The target is a transcriptional repressor from Bacillota, and the sequence shown may cover only one domain of it. The binding site is a mostly helical surface, flanked by a strand and loops. The binder is a helical miniprotein of 67 residues. All structures and outcomes below are computed with a structural model, and although plausible they have not been checked by experiment.

Target sequence: MRKIKRKAAEILQKANLKRTAGRIALLTLLLETKAPLSGPEIAEKLSDIDFNQASIYRSLASFQEAGIVHKIESGDRASRFALCACDTKGHCHPHFICNRCGRTECLGNMSMPEINSKKLANYRIEEKEFYLRGLCDRCLAKK

Starting binder sequence: QDLFAEFLEHLPTFSDAELERWIKRLLKVPGRERDRVLRALDKRATTPEEREAENRFFKIFWRLTAQ

Folding the sequences together gives this model.
Amino acid sequence: MRKIKRKAAEILQKANLKRTAGRIALLTLLLETKAPLSGPEIAEKLSDIDFNQASIYRSLASFQEAGIVHKIESGDRASRFALCACDTKGHCHPHFICNRCGRTECLGNMSMPEINSKKLANYRIEEKEFYLRGLCDRCLAKK
Amino acid sequence: QDLFAEFLEHLPTFSDAELERWIKRLLKVPGRERDRVLRALDKRATTPEEREAENRFFKIFWRLTAQ
């Protein structure tokens, strides 16, 4: 609780971002949850503080630009945000999306596939995305 | 032509119903174009009136994407 808030403040300081109460609360939530959260989920969980919807978006955008969070696209579901687990090597990790409950996980220990093709010689790849879709362990346990 | 240029320019003038129609249209475009529009909307919100309109937009946006 206080240790997690201190870690949130340290993350902001290291990124040269002002340590506002709203930003600390948002990062504390992401640290506690340890799973990707959608914008609506974040707004609901932070509804008890004076931190409006636009300010939540501004903070998430700033965190994404600073490399603190990354955005996970889910097609027809709300995009989700997760703390970046990887370092500064400019890499993406695969993501898992449960088709039954919508649970989304960053597979941070798994690397993106390497692509070595001469067909790509004239392209600069700026971003790679890899998604795994199926049933999560909780949905499989319920049958 | 950028269909969302009119939306971005006139954001403070829209009713909730008009915002809902624009947001439903925005949710149908590719994610990269949607992100570009959202970033542009945020950058334009510099006055108190524009920030209030941005907050109204995001309240509706989050509600629609929660479904």

The site includes the target's helical residues G39, P40, Q53, A54, Y57 and R58, with K71 on the strand and N52, E73 and R77 in loops. The binder meets it mainly through helices 3 and 4. Each variant is built on, and compared with, the best design so far, called the incumbent.

The first variant carries R34Y, at a position in binder helix 3 where arginine makes no stable contact with the target. Predicted binding is sharply reduced. The model cannot place the variant reliably, and the starting contacts do not explain the loss. The arginine may matter to the binder's own structure or charge.

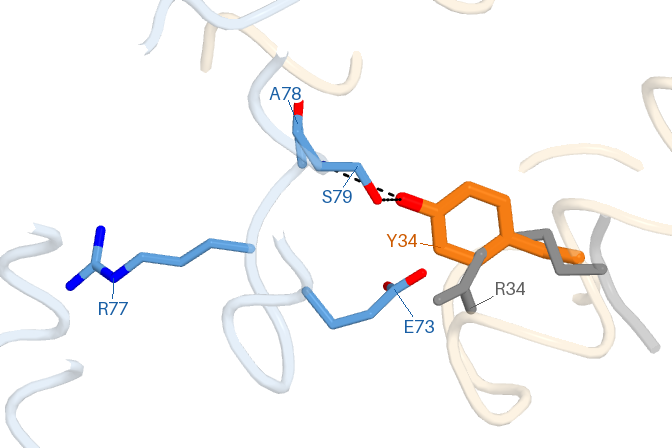
R34Y near target E73, R77, A78 and S79, with the old side chain in gray, the new one in orange and target residues in blue. Throughout, dashed lines are the polar contacts of just the one model drawn; the text follows the consensus of the predictions, so the two can differ.

F58Y adds a hydroxyl to a ring in binder helix 4 that lies against target Q53, A54 and Y57. The variant ranks far lower, and its binding mode is uncertain. A plausible reason is that this enclosed spot offers neither room nor a hydrogen-bond partner for the hydroxyl.

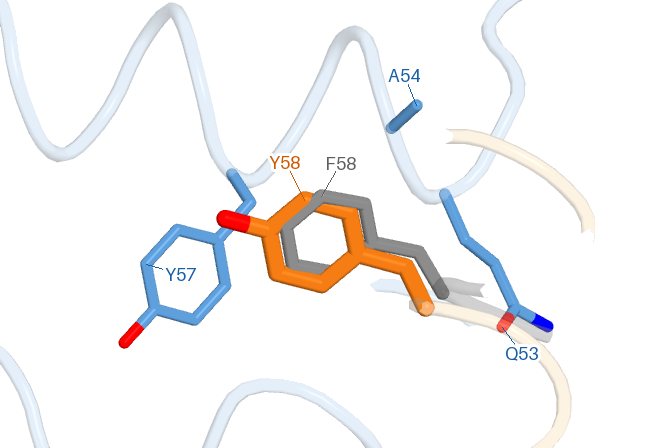
F58Y with target Q53, A54 and Y57.

D35E lengthens an acid in helix 3 that forms a salt bridge with target K71 and sits close to the like charge of E73. Predicted affinity decreases, and no dependable complex emerges. Since the charge is retained, reach is the likely issue: the longer side chain may meet K71 less well or come nearer to E73.

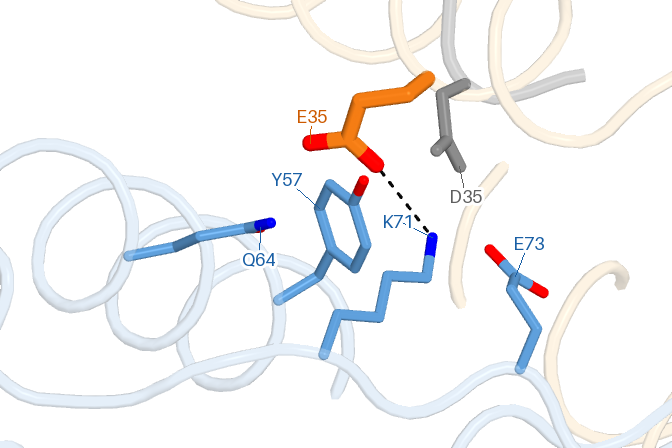
D35E with target Y57, Q64, K71 and E73.

Binder L38, also in helix 3, rests against the ring of target Y57. The edit L38R is strongly disfavored by the calculation, which settles on no clear arrangement of the chains. Arginine probably spoils a compact nonpolar contact, and it brings positive charge toward target K71.

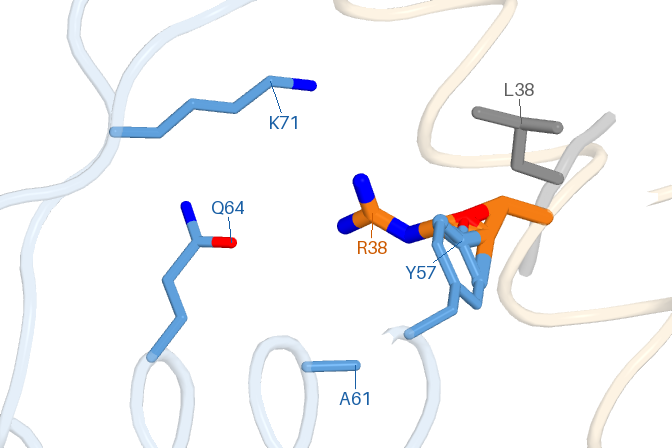
L38R with target Y57, A61, Q64 and K71.

The next variant combines R34Q and R39T in helix 3. Binder R34 has no lasting target contact, and R39 only grazes target Y57. Predicted binding falls steeply, with no trustworthy placement. Such sparse contacts do not account for the drop, and the edits cannot be separated, although this variant shares the loss of R34 with the first.

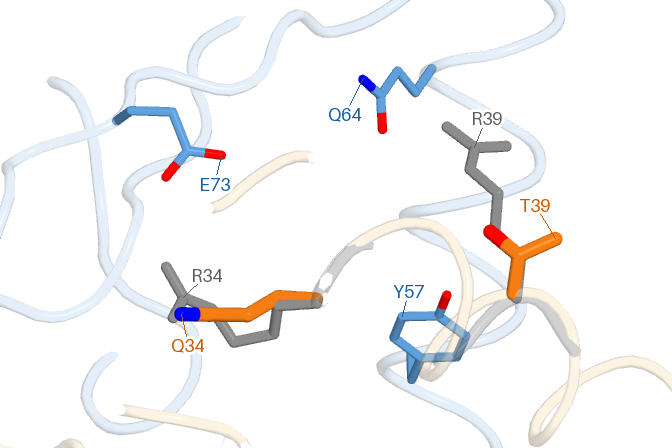
R39T and R34Q, laid onto the earlier design's pose, with target Y57, Q64 and E73.

R34Y is then paired with A45V, in the binder loop between helices 3 and 4. Neither original residue touches the target consistently. The pair ranks far below the incumbent and again has no well-defined binding mode. R34Y alone has a similar effect, so the result shows only that valine does not rescue it.

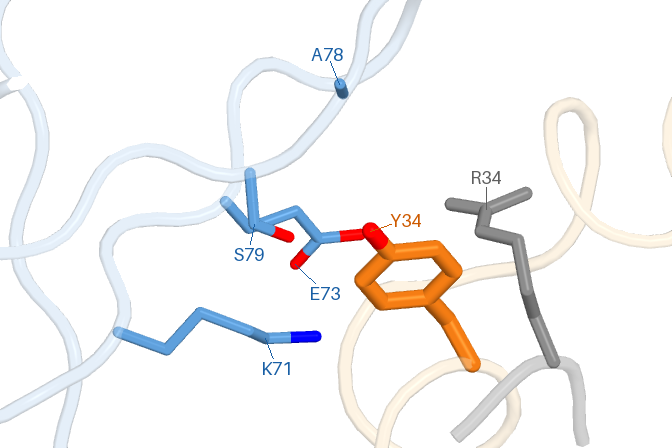
R34Y with target K71, E73, A78 and S79.

W62F changes a tryptophan in helix 4 that covers target G39, P40 and Q53 and hydrogen-bonds to Q53. Predicted binding is improved, and the variant becomes the incumbent. Phenylalanine gives up the hydrogen bond but keeps the packing and extends it to A43 and I56. Binder N55 also loses its packing against target N52 and its bonds to the backbone of Q53 and A54. The smaller ring seems to seat well enough in this largely nonpolar patch to outweigh those losses.

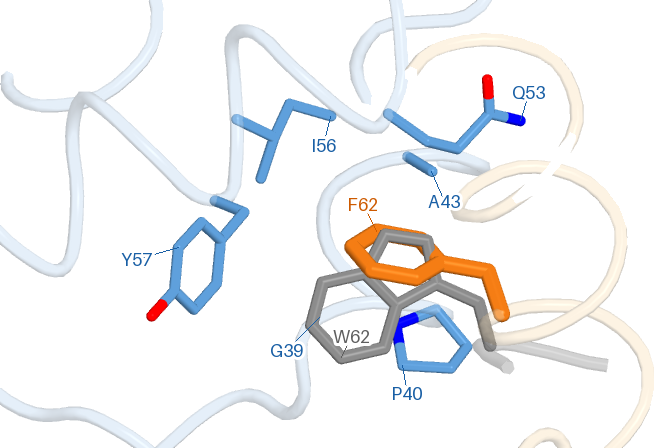
W62F with target G39, P40, A43, Q53, I56 and Y57.

L38F puts an aromatic ring in place of the leucine that contacts target Y57. This edit is predicted to diminish binding greatly, and the model finds no reliable fit. Nonpolar character is evidently not enough here, perhaps because a rigid ring is the wrong shape for the space beside Y57.

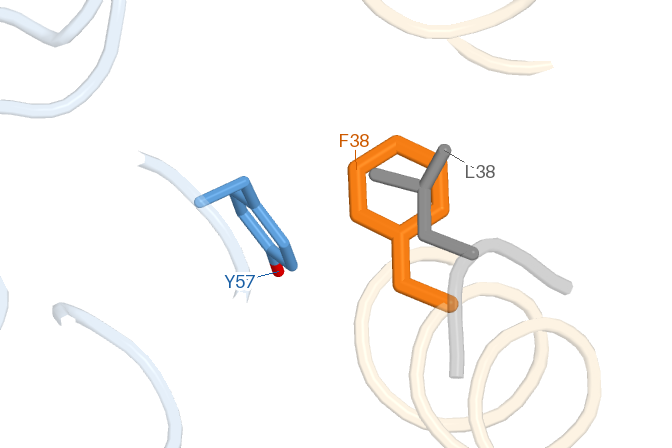
L38F with target Y57.

Binder D42, in helix 3, lies against target Y57 and R58 and forms a salt bridge with R58. With D42M, predicted affinity increases substantially, and the edit is carried forward. Methionine still contacts both residues, and a hydrogen bond from its backbone to R58 appears as the salt bridge goes. Binder F62 now reaches Y57 as well. A flexible nonpolar chain probably suits the tyrosine ring and the arginine's hydrocarbon stem better than a partly buried acid, while binder E54 remains to pair with the charge.

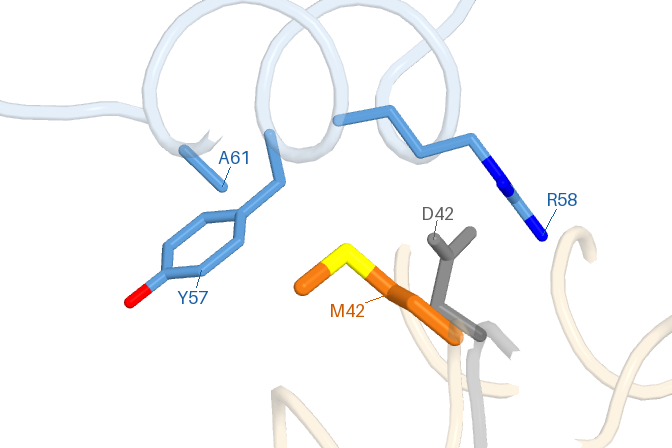
D42M with target Y57, R58 and A61.

A45Q and E54A are made together. Binder A45 brushes target R58, while E54, in helix 4, contacts A54 and R58 and forms a salt bridge with the latter. The calculation strongly disfavors the pair and leaves its position on the target unresolved. Removing the remaining acidic partner of R58 is a reasonable explanation, but the bulkier glutamine could also be responsible.

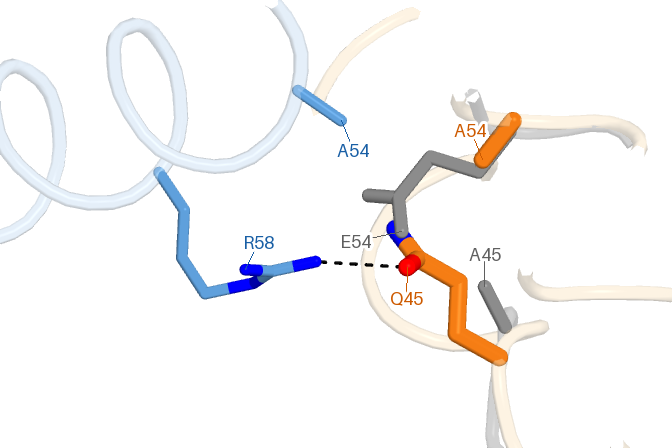
E54A and A45Q with target A54 and R58.

L38K replaces the leucine next to target Y57 with a long, positively charged side chain. The variant ranks much lower. Lysine still lies against Y57, but its charge comes close to that of target K71, and binder F62 loses its contact with Y57. Repulsion and disturbed packing both seem likely. Together with arginine and phenylalanine, this suggests that position 38 is sensitive to shape as well as charge.

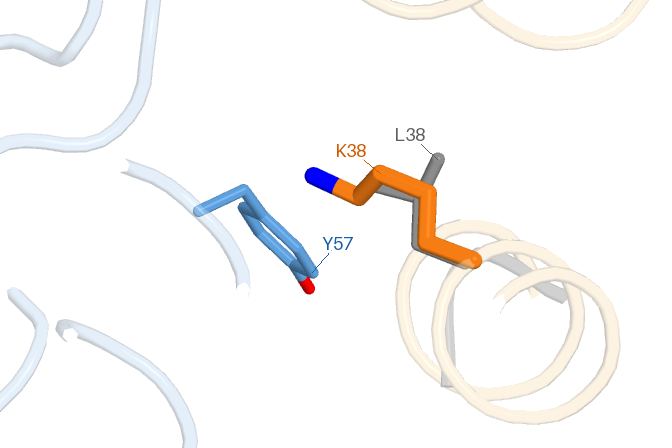
L38K with target Y57.

Another variant joins K24E, in helix 2, with N55Q, in helix 4. Binder K24 has no regular target partner, and N55 at this stage hydrogen-bonds to target N52. The combination is predicted to boost binding and becomes the incumbent. E24 forms a salt bridge with target R77, which also gains a hydrogen bond to the backbone of binder L64. Q55 lies against N52 and hydrogen-bonds to N52, Q53 and the backbone of Q53 and A54. Either charge pairing or the longer amide's reach could explain the gain.

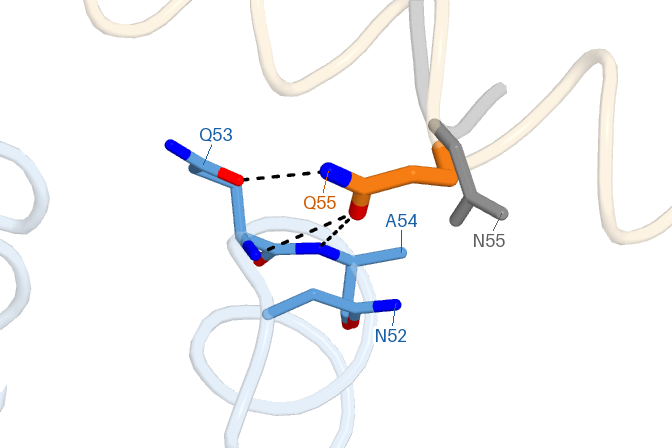
N55Q with target N52, Q53 and A54.

Q55N reverses one of those edits, shortening the amide that engages target N52, Q53 and A54 while leaving E24 in place. Predicted binding is essentially unchanged, so the incumbent keeps Q55. Asparagine retains only the bond to N52, and the backbone of binder A45 loses a hydrogen bond to target R58. These extra contacts apparently add little, which points to K24E as the main source of the preceding gain.

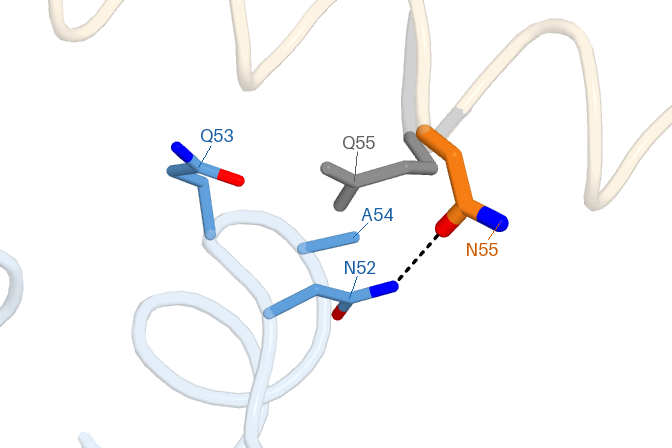
Q55N with target N52, Q53 and A54.

R39Y alters a helix 3 residue that in the incumbent only skims target A61, Q64 and E65. The variant ranks about level and is not adopted. Tyrosine forms a hydrogen bond with E65, but at the rim of the interface that bond may be worth little more than contact with water.

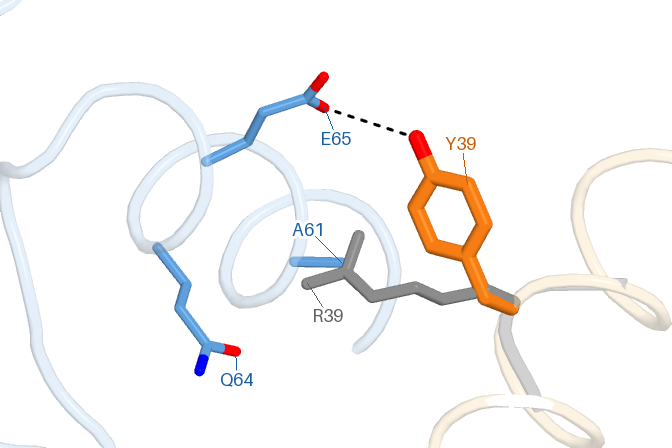
R39Y with target A61, Q64 and E65.

Binder L64, near the end of helix 4, hydrogen-bonds to target R77 through its backbone. L64I leaves predicted affinity about where it was, and leucine stays. Isoleucine makes only faint contact with R77, while binder Q55 gains packing against target A54. The small changes may offset each other, or the backbone bond may simply contribute little.

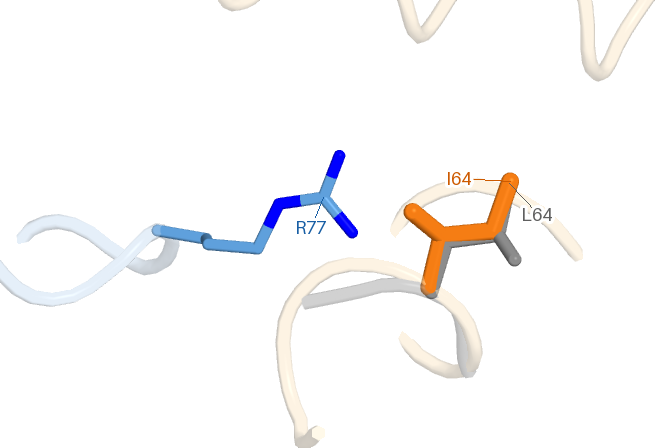
L64I with target R77.

L38H and L64K together replace the leucine against target Y57 and the leucine whose backbone binds R77. Predicted binding is reduced. Histidine keeps contact with Y57 and adds a hydrogen bond to it, whereas K64 has no stable target contact. A polar ring may suit position 38 less well than leucine, and lysine may be unwelcome near R77, but neither edit is tested alone.

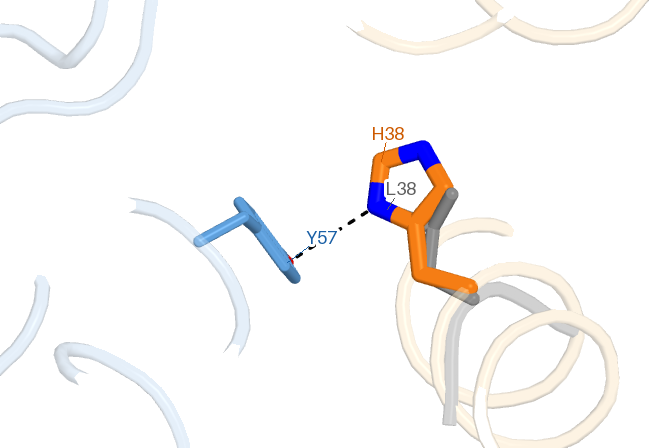
L38H with target Y57.

G31A adds a methyl group in helix 3, where glycine has no persistent contact with the target. The calculation shows no clear preference, and the incumbent stands. Alanine touches target E73, but a small nonpolar contact with an exposed acid is expected to bring little.

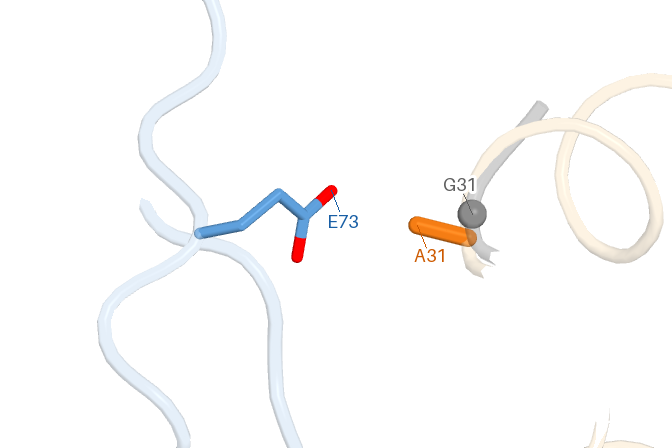
G31A with target E73.

The best design overall carries K24E, D42M, N55Q and W62F. It ranks far higher than the start in predicted binding, and its interface is modelled with confidence.

Final binder sequence: QDLFAEFLEHLPTFSDAELERWIERLLKVPGRERDRVLRALMKRATTPEEREAEQRFFKIFFRLTAQ

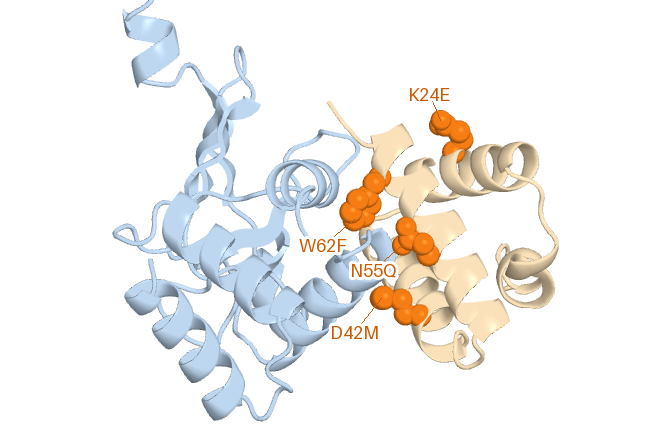
The final complex, with the target in pale blue, the binder in pale orange and side chains that differ from the start as orange spheres.

For this target, the predictions favor a closely fitted nonpolar core around Y57. On the binder, that means leucine at 38, methionine rather than aspartate at 42, and phenylalanine at both 58 and 62, the latter covering the target patch formed by G39, P40, A43, Q53, I56 and Y57. Around the core they favor acids facing the target's basic residues: the short D35 for K71, E24 for R77 and probably E54 for R58, though E54 is changed only alongside another edit. Either amide serves at binder position 55, and A31, Y39 and I64 are tolerated without predicted benefit. The calculation disfavors positive charge or an aromatic ring at binder position 38, a hydroxyl on the ring at 58 and a longer acid at 35. It also favors keeping binder R34, since every variant lacking it ranks far lower, for reasons the contacts do not reveal.